The binder covers one face of a helix on the target, where small alanines alternate with charged arginine and glutamate side chains, and it reaches past the helix to a greasy patch with a phenylalanine, a proline and a tryptophan. The target is the mono-oxygenase ydhR from Pseudomonadota. Every structure and outcome here is computed by a prediction model; nothing has been tested in the laboratory.

Target sequence: MIVEFVQFRHPKGWSREQVLAEARTTVAKWQANDKLIRKHFLIGDDDMAGAFYIWPTREDAERAHDAAWRDGVIKRTGAPPNIRYFDLQMIIDNADGSVREFAADETQWQT

Starting binder, the first working design: RKRKKDTVLYYREDDDGNFPWGVYDYKRMVVLAAGVVSTEAEVRAIAAEYGAELERVPPGAQQ

Predicted complex (target, then binder):
């Protein structure tokens, strides 16, 4: 189980609402990806936006964020995305009171 | 900024000429439905079914 953290600059002068409006058009694409566990859309400071993705493996993330996708980000924003990868070791979820741990070997995530 | 309805259909044209869309409900703060259609006329029909205001979105970093 991994976290992928993607950061990019949104187009200059975009408001928080404009960034989220674009994200609303992407929902079907991400819902159709059967490897994607979860995506958190984020907006930060310094005109930065991004997302946390939870994937079963790094290969699943790299398949979704391939060269064509990266070139598209450069074309639309003028810069490549910054991407970092983390092993997801534990989730504490106070909404349902659960604590989940993940081994280094990925187990299948089924809904 | 100011919308006339509580429900908005956001859409764009992708690089393949298709129209990805999402219907958002501002009262409940949820996306009610999402999909991809091949024509803008189909987008308008979906908006009418939801009673949603249409908003076309320019492309940005999110795709």
């Amino acid at each position: 189980m991994i976290v992928e953290f993607v950061q990019f600059r949104h187009p200059k002068g975009w408001s928080r609402e404009q960034v989220l409006a674009e994200a609303r058009t992407t929902v079907a694409k991400w819902q159709a990806n059967d490897k994607l566990i979860r995506k958190h859309f984020l907006i930060g400071d310094d005109d930065m936006a991004g997302a946390f993705y939870i994937w079963p493996t790094r290969e699943d993330a790299e398949r979704a964020h391939d060269a064509a996708w990266r070139d598209g980000v450069i074309k639309r924003t003028g810069a490549p995305p910054n991407i970092r990868y983390f092993d997801l070791q534990m989730i504490i979820d106070n909404a349902d009171g659960s604590v989940r741990e993940f081994a280094a070997d990925e187990t299948q995530w089924q809904t | 900024r100011k919308r006339k309805k509580d429900t908005v259909l956001y859409y764009r044209e992708d690089d393949d000429g298709n129209f990805p869309w999402g219907v958002y409900d501002y009262k409940r703060m949820v996306v009610l439905a999402a999909g991809v259609v091949s024509t803008e006329a189909e987008v308008r029909a979906i908006a009418a079914e939801y009673g949603a205001e249409l908003e076309r979105v320019p492309p940005g970093a999110q795709q």

On the target, the helix residues that matter most are Ala21, Glu22, Arg24, Thr25, Val27 and Ala28. The binder meets them with its strands and the loop at its tail. Each variant below changes the working design of that moment.

Take binder strand residue Gly35, which only grazes target Ala28, and tail residue Gln63, whose backbone hydrogen-bonds to target Lys29 while its side chain packs against target Arg76. Does the binder bind the target better with Gly35Val and Gln63Tyr? No, it is predicted to bind far worse. The model finds no placement it trusts, so no new contacts can be read. Both mutations add bulk, which may be hard to fit, but the two effects cannot be separated.

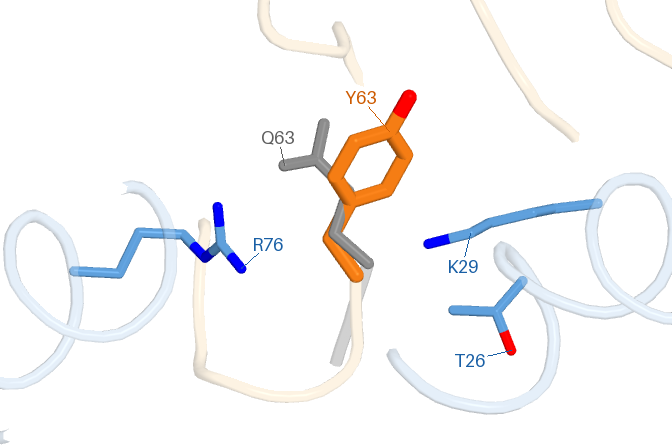
Close-up of Gln63Tyr near target Thr26, Lys29 and Arg76, with the old side chain gray, the new one orange and the target's residues blue. Here and below, any dashes link polar atoms that lie close in one sampled model; the text counts only contacts that most of the models share.

The same Gln63 can instead become acidic, while strand residue Tyr24, which packs against target Arg24, loses its hydroxyl. Will the target be bound less tightly after Tyr24Phe and Gln63Asp? Yes, less tightly, according to the prediction. Phe24 still packs on target Arg24, and Asp63 even forms a salt bridge with target Lys29, as opposite charges can. Asp63 no longer packs on target Arg76, but the contacts as a whole do not explain the loss.

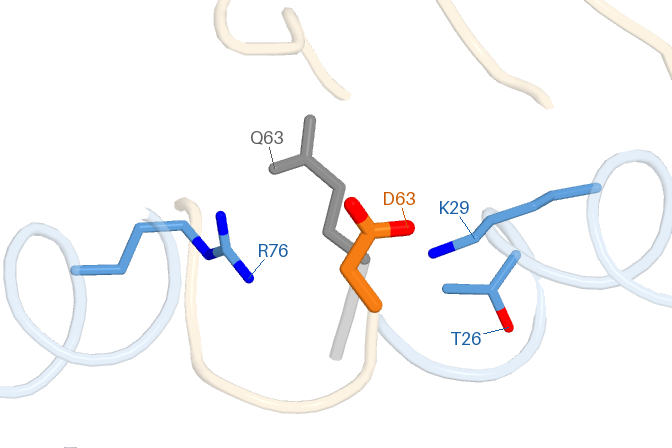
Close-up of Gln63Asp, with target Thr26, Lys29 and Arg76.

Binder Val31 sits on a central strand and packs against target Val27. Could you kindly advise me whether Val31Phe weakens or strengthens the grip of this binder on the target? The model expects it to strengthen the grip, plainly. Phe31 keeps target Val27 and also reaches target Arg24. The likely reason is size: a larger, aromatic side chain covers more of the helix. Val31Phe joins the working design.

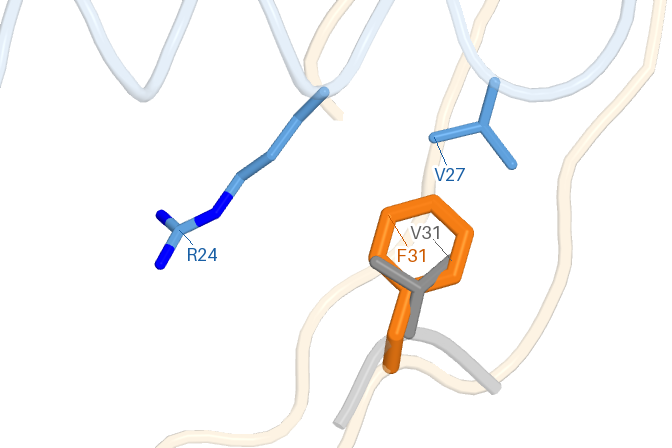
Close-up of Val31Phe, with target Arg24 and Val27.

Three places change next. Loop residue Arg12 hydrogen-bonds to and packs on target Thr25, strand residue Ala34 packs on target Val27 and Ala28, and loop residue Pro58 packs on target Trp14. Does the trio Arg12Glu, Ala34Leu and Pro58Ser weaken binding? Yes, and by a large margin, in the prediction. The whole binder shifts. Glu12 now lies against target Lys29, Leu34 stretches to target Gln31, and Ser58 has no lasting contact. Binder Tyr10 and Tyr26 lose their hydrogen bonds to target Arg24. Serine is smaller and more polar than proline, which may explain the lost hold on Trp14, but the overall damage belongs to the trio.

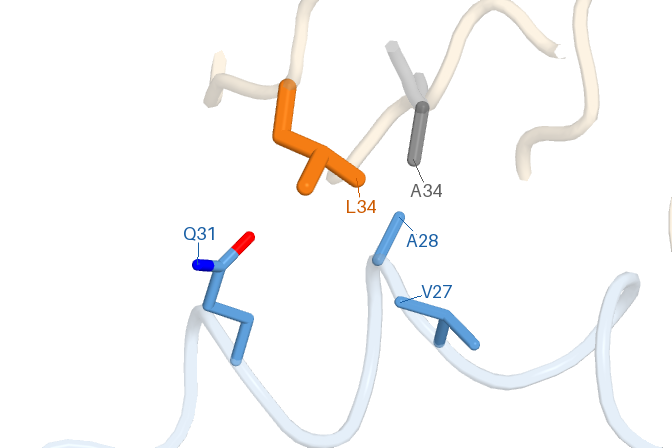
Close-up of Ala34Leu, with target Val27, Ala28 and Gln31.

Arg12 and Ala34 are again in play, now alongside Phe31, which packs on target Arg24 and Val27. Does the binder bind the target better with Arg12Pro, Phe31Trp and Ala34Leu? No, far worse, the model predicts. It offers no dependable pose. Proline cannot replace arginine's charge or its side-chain hydrogen bond, which may be part of the problem; the share of each mutation stays unknown.

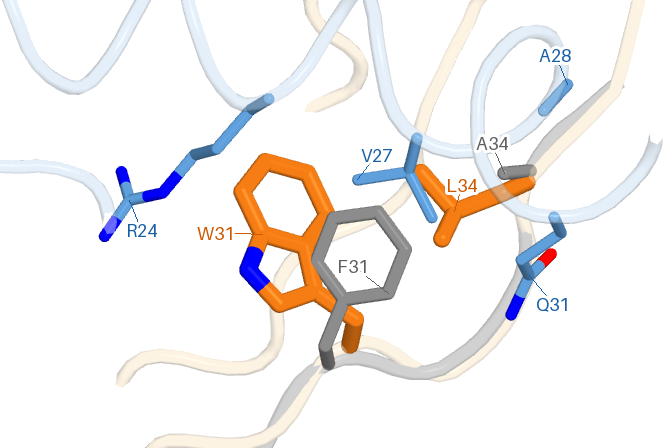
Close-up of Phe31Trp and Ala34Leu, the variant laid onto the earlier design's pose, with target Arg24, Val27, Ala28 and Gln31.

Near the tail, loop residue Val57 packs on target Ala21, Glu22 and Thr25, while strand residue Glu55 merely brushes target Ala21. Will the target be bound less tightly after Glu55Lys and Val57Leu? Yes, far less tightly, by the model's estimate. Leu57 keeps target Ala21 and Glu22 but loses Thr25, and Lys55 finds no stable partner. Leucine's different size may suit this spot less well than valine's, though Lys55 could share the blame.

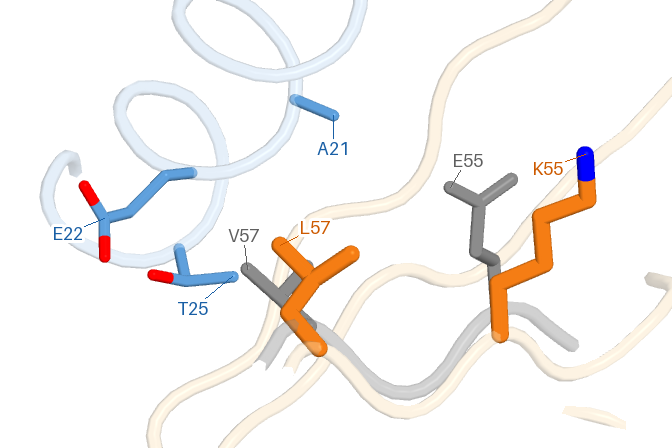
Close-up of Glu55Lys and Val57Leu, with target Ala21, Glu22 and Thr25.

Binder Tyr10, on the first strand, packs on target Ala21 and Arg24 and hydrogen-bonds to Arg24. Arg12 still holds target Thr25, and tail residue Ala61 packs on target Phe8 while its backbone bonds to target Glu22. Could you kindly advise me whether Tyr10Ile, Arg12His and Ala61Glu together weaken or strengthen the grip of this binder on the target? They weaken it greatly, the prediction says. No pose is reliable enough to show new contacts. Isoleucine's side chain cannot hydrogen-bond to target Arg24, a plausible part of the cost, but the three mutations are not separated.

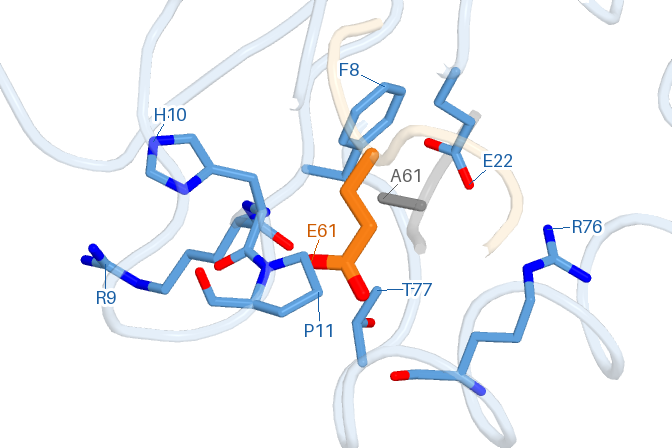
Close-up of Ala61Glu, the variant laid onto the earlier design's pose, with target Phe8, Arg9, His10, Pro11, Glu22, Arg76 and Thr77.

Binder Trp21 stands on the second strand at the edge of the interface, only just meeting target Arg24 and Thr25. Does Trp21Val weaken binding? Yes, it plainly does in the prediction. Val21 keeps just a faint touch on target Thr25. So small a change in contact hardly accounts for the result.

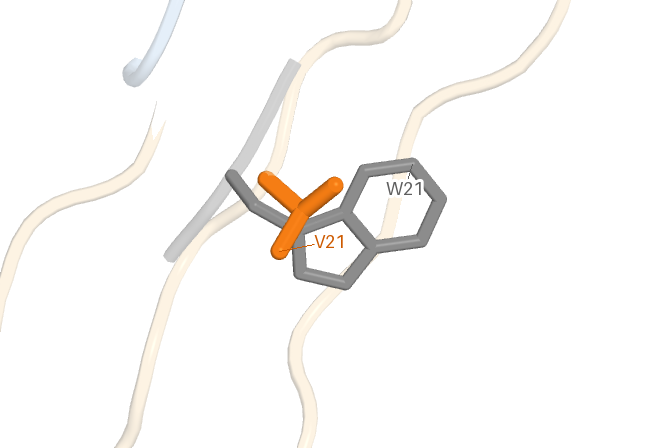
Close-up of Trp21Val, with no target residue close enough to be drawn.

Return to Tyr10, with its packing on target Ala21 and Arg24 and its hydrogen bond to Arg24, and change it alone. Does the binder bind the target better with Tyr10Leu? No, it is expected to bind far worse. Leu10 still packs on both target residues, but the hydrogen bond is gone. Elsewhere, binder Asp15 gains a salt bridge with target Arg76, and binder Tyr26 packs on target Arg24. The likely reason for the loss is polarity: leucine's side chain cannot form a hydrogen bond.

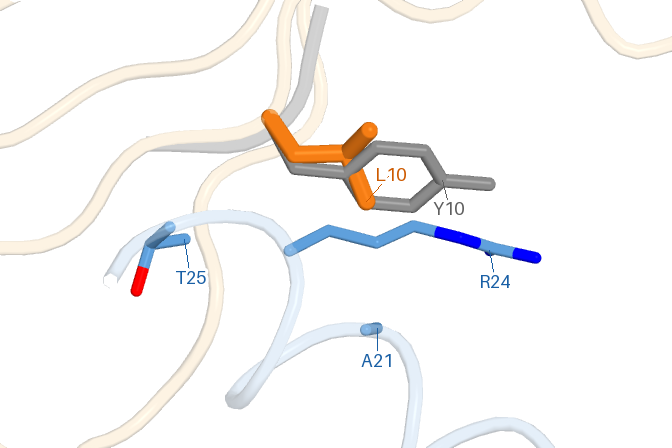
Close-up of Tyr10Leu, with target Ala21, Arg24 and Thr25.

In the working design, loop residue Asp15 has no lasting contact with the target. Will the target be bound less tightly after Asp15Glu? No, about equally tightly, as modelled. Glu15 has no lasting contact either, and the negative charge is unchanged, which fits the flat result. The working design keeps Asp15.

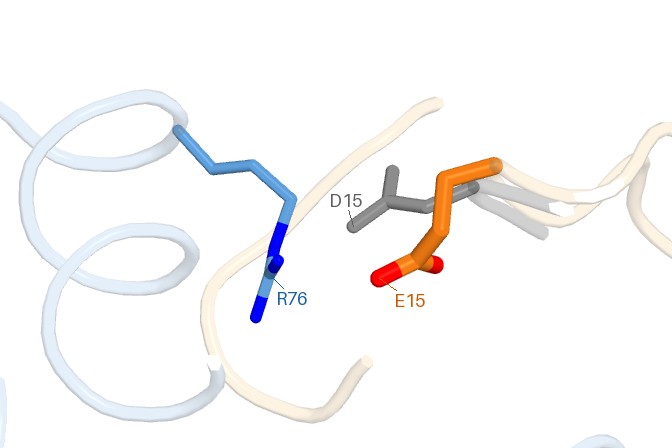
Close-up of Asp15Glu, with target Arg76.

Now three interface positions change at once: Phe31 on target Arg24 and Val27, Val57 on target Ala21, Glu22 and Thr25, and Gln63, which here lightly touches target Thr26, Lys29, Trp30 and Trp69. Could you kindly advise me whether Phe31Glu, Val57Arg and Gln63Tyr weaken or strengthen the grip of this binder on the target? They weaken it severely, by prediction. The model cannot settle on a pose. Glutamate and arginine put charge where greasy side chains had packed, a likely handicap, though no single mutation can be blamed.

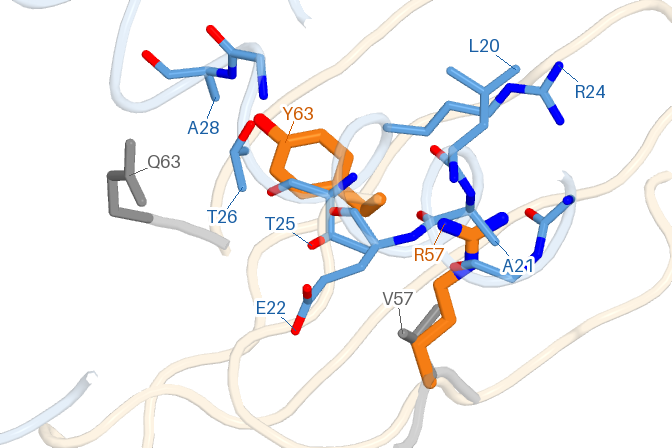
Close-up of Val57Arg and Gln63Tyr, the variant laid onto the earlier design's pose, with target residues including Ala21, Glu22, Arg24, Thr25 and Val27.

Consider Arg12, bonded to and packed on target Thr25, with Ala61, packed on target Phe8 and bonded through its backbone to target Glu22. Does the pair Arg12Lys and Ala61Pro weaken binding? No, the prediction has it plainly strengthening the grip. Lys12 forms a salt bridge with target Glu22 and still packs on Thr25. Pro61 spreads over target Phe8, Pro11, Arg76 and Thr77, though the backbone bond from position 61 is lost. Binder Asp15 also pairs with target Arg76, and the side chain of Gln63 bonds to the backbone of target Trp69. Opposite charges and wider packing probably help, but the credit is shared. Both mutations enter the working design.

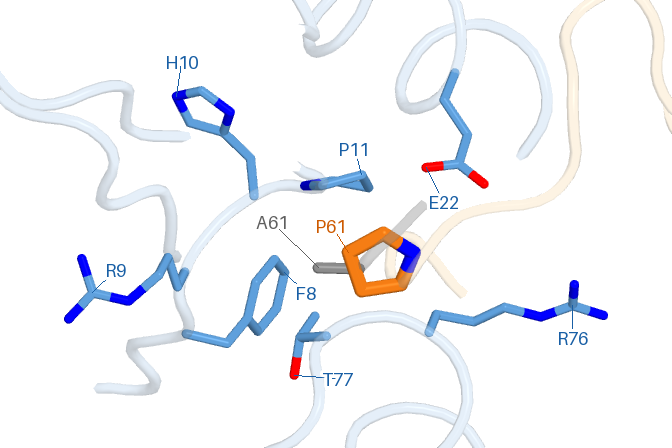
Close-up of Ala61Pro, with target Phe8, Arg9, His10, Pro11, Glu22, Arg76 and Thr77.

Tyr10 still packs on target Ala21 and Arg24 and bonds to Arg24. Does the binder bind the target better with Tyr10Asn? No, about the same, the model estimates. Asn10 keeps all those contacts; being polar, it can still hydrogen-bond, which probably explains why little is lost. Binder Arg3 and Tyr26 both gain bonds to target Glu17, while Pro61 stops packing on target Arg76. The working design retains Tyr10.

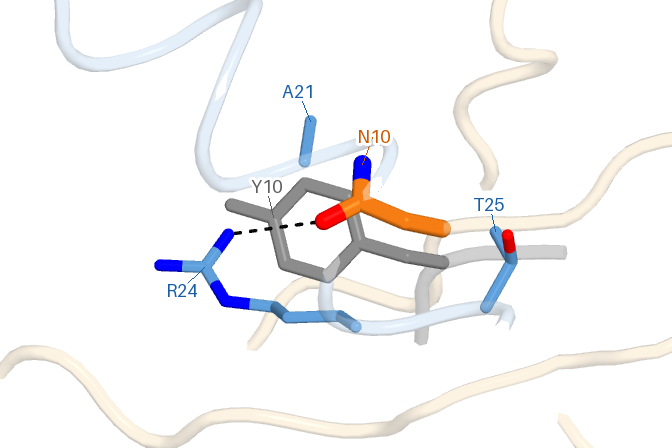
Close-up of Tyr10Asn, with target Ala21, Arg24 and Thr25.

Binder Thr7 lies on the first strand without a lasting target contact. Will the target be bound less tightly after Thr7Ile? No, equally tightly, as far as the prediction can tell. Ile7 makes no lasting contact either, so a neutral result is unsurprising. Thr7 stays.

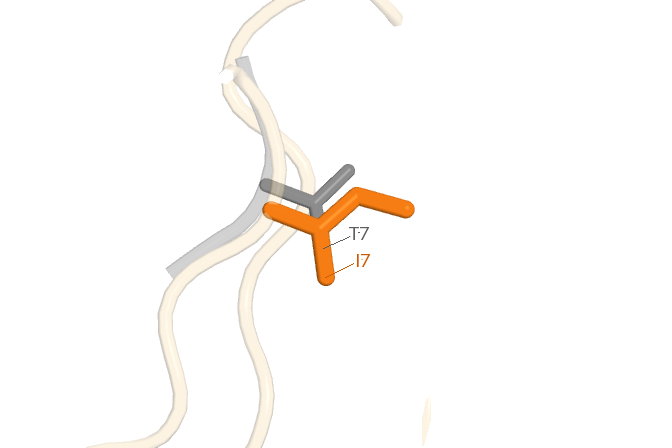
Close-up of Thr7Ile, with no target residue close enough to be drawn.

Three binder residues change together here. Tyr11 grazes target Thr25 and Glu55 grazes target Ala21, while Gln63 packs on target Trp69, bonds to that residue's backbone, and uses its own backbone to bond to target Trp30. Could you kindly advise me whether Tyr11Gln, Glu55Gln and Gln63Gly weaken or strengthen the grip of this binder on the target? They weaken it by a large margin, in the model's view. Gln11 gains a hydrogen bond to target Glu22, but Gly63 holds nothing and Tyr10 loses target Ala21 and Arg24. Glycine has no side chain to pack with, a likely part of the loss.

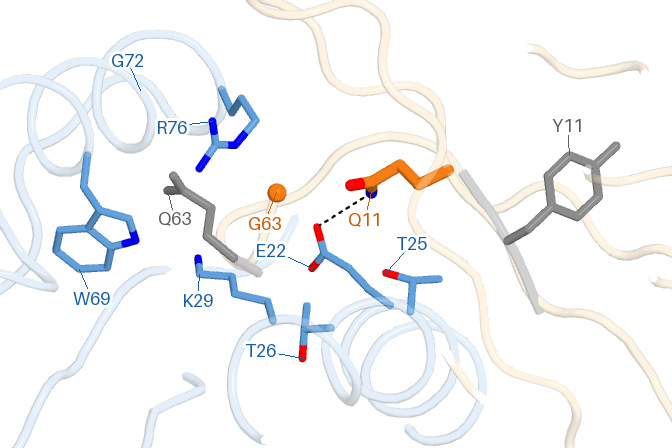
Close-up of Tyr11Gln and Gln63Gly, with target Glu22, Thr25, Thr26, Lys29, Trp69, Gly72 and Arg76.

Val57, now packed on target Ala21 and Glu22, is trimmed on its own. Does Val57Ala weaken binding? Yes, the predicted loss is large. Ala57 still meets both target residues, though Pro61 no longer packs on target Arg76. The smaller side chain probably covers less greasy surface.

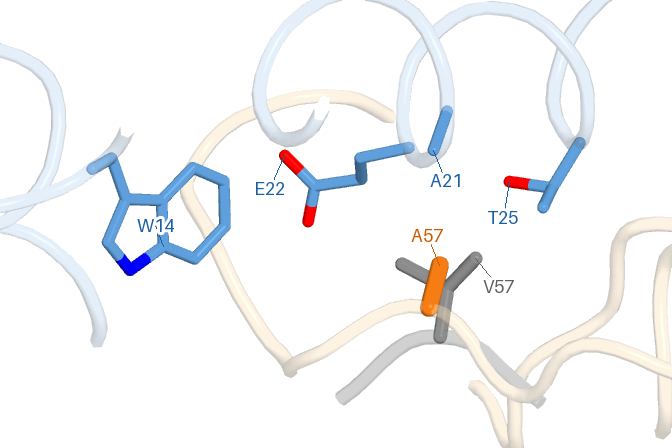
Close-up of Val57Ala, with target Trp14, Ala21, Glu22 and Thr25.

Lys12 bridges to target Glu22 and packs on target Thr25, whereas strand residue Pro20 and residue Glu55 only skim target Thr25 and Ala21, respectively. Does the binder bind the target better with Lys12Glu, Pro20Leu and Glu55Gly? No, far worse, by the model's reckoning. No pose can be trusted. Glu12 would carry the same charge as target Glu22, a plausible cause, but not an isolated one.

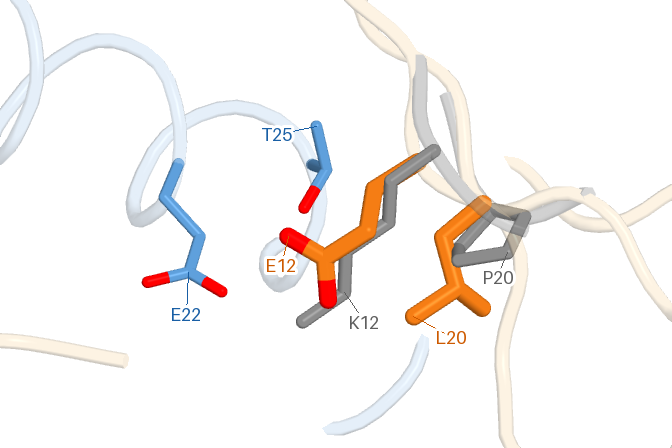
Close-up of Lys12Glu and Pro20Leu, the variant laid onto the earlier design's pose, with target Glu22 and Thr25.

Lys12 changes again, with Ala34, packed on target Val27 and Ala28, and Val57, packed on target Ala21 and Glu22. Will the target be bound less tightly after Lys12Tyr, Ala34Met and Val57Asn? Yes, far less tightly, the prediction indicates. The pose is too uncertain to interpret. Tyrosine lacks the positive charge that pairs with target Glu22, which may contribute alongside the other two mutations.

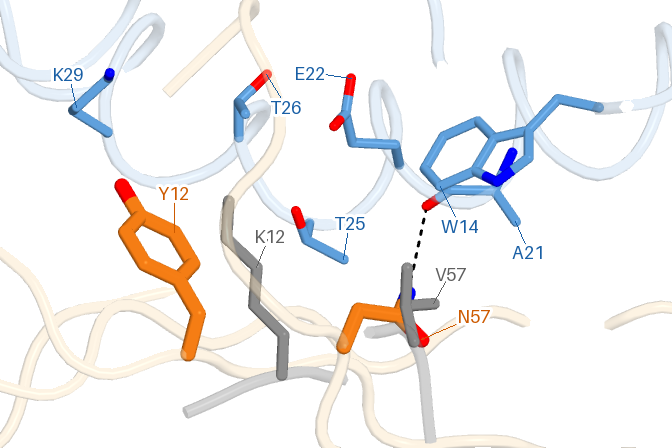
Close-up of Lys12Tyr and Val57Asn, with target Trp14, Ala21, Glu22, Thr25, Thr26 and Lys29.

Finally, Tyr10, with its packing and hydrogen bond on target Arg24, changes together with Gly35, which skims target Ala28, and helix residue Ile46, which has no lasting target contact. Could you kindly advise me whether Tyr10Asn, Gly35Ala and Ile46Val weaken or strengthen the grip of this binder on the target? They plainly strengthen it, as predicted. Asn10 keeps the old contacts, and Arg3 and Tyr26 again bond to target Glu17. Against that, some packing by Pro59 and Pro61 disappears, and Lys12 sits near the like charge of target Arg76. Tyr10Asn alone changes little, so the gain seems to need one or both partners, but the contacts do not show how. All three mutations are carried forward.

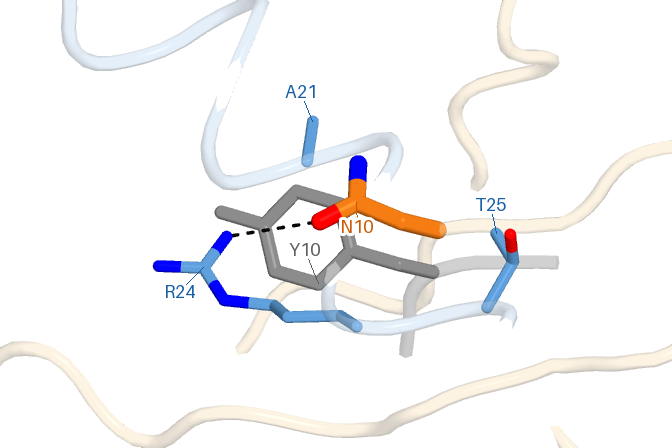
Close-up of Tyr10Asn, with target Ala21, Arg24 and Thr25.

This last working design is the overall best, predicted to bind far better than the start.

Final binder sequence: RKRKKDTVLNYKEDDDGNFPWGVYDYKRMVFLAAAVVSTEAEVRAVAAEYGAELERVPPGPQQ

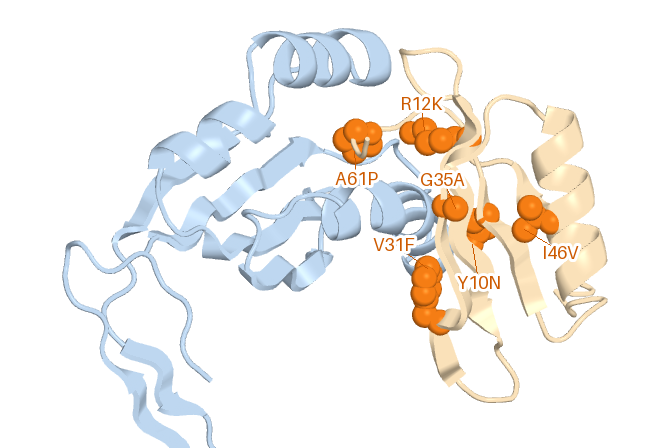
The whole final complex, with the target pale blue, the binder pale orange and the side chains that differ from the start shown as orange spheres.

What does this target want from a binder? The predictions favor an aromatic side chain at position 31, where phenylalanine alone improves on valine against target Arg24 and Val27. Position 10 needs a side chain that can hydrogen-bond to target Arg24: tyrosine and asparagine serve, while leucine alone costs a great deal. Position 57 favors valine against target Ala21 and Glu22; alanine alone is costly, and leucine, arginine and asparagine appear only in losing groups.

Other lessons are less certain, because the mutations came together. Position 12 seems to want a positive charge near target Glu22, and position 61 a proline against target Phe8. Position 34 seems best left as small alanine beside target Val27 and Ala28, and position 63 as glutamine near target Lys29 and Trp69. The predictions advise against acidic side chains facing target Glu22, extra bulk at position 34, and trimming Trp21, even though its contact is slight.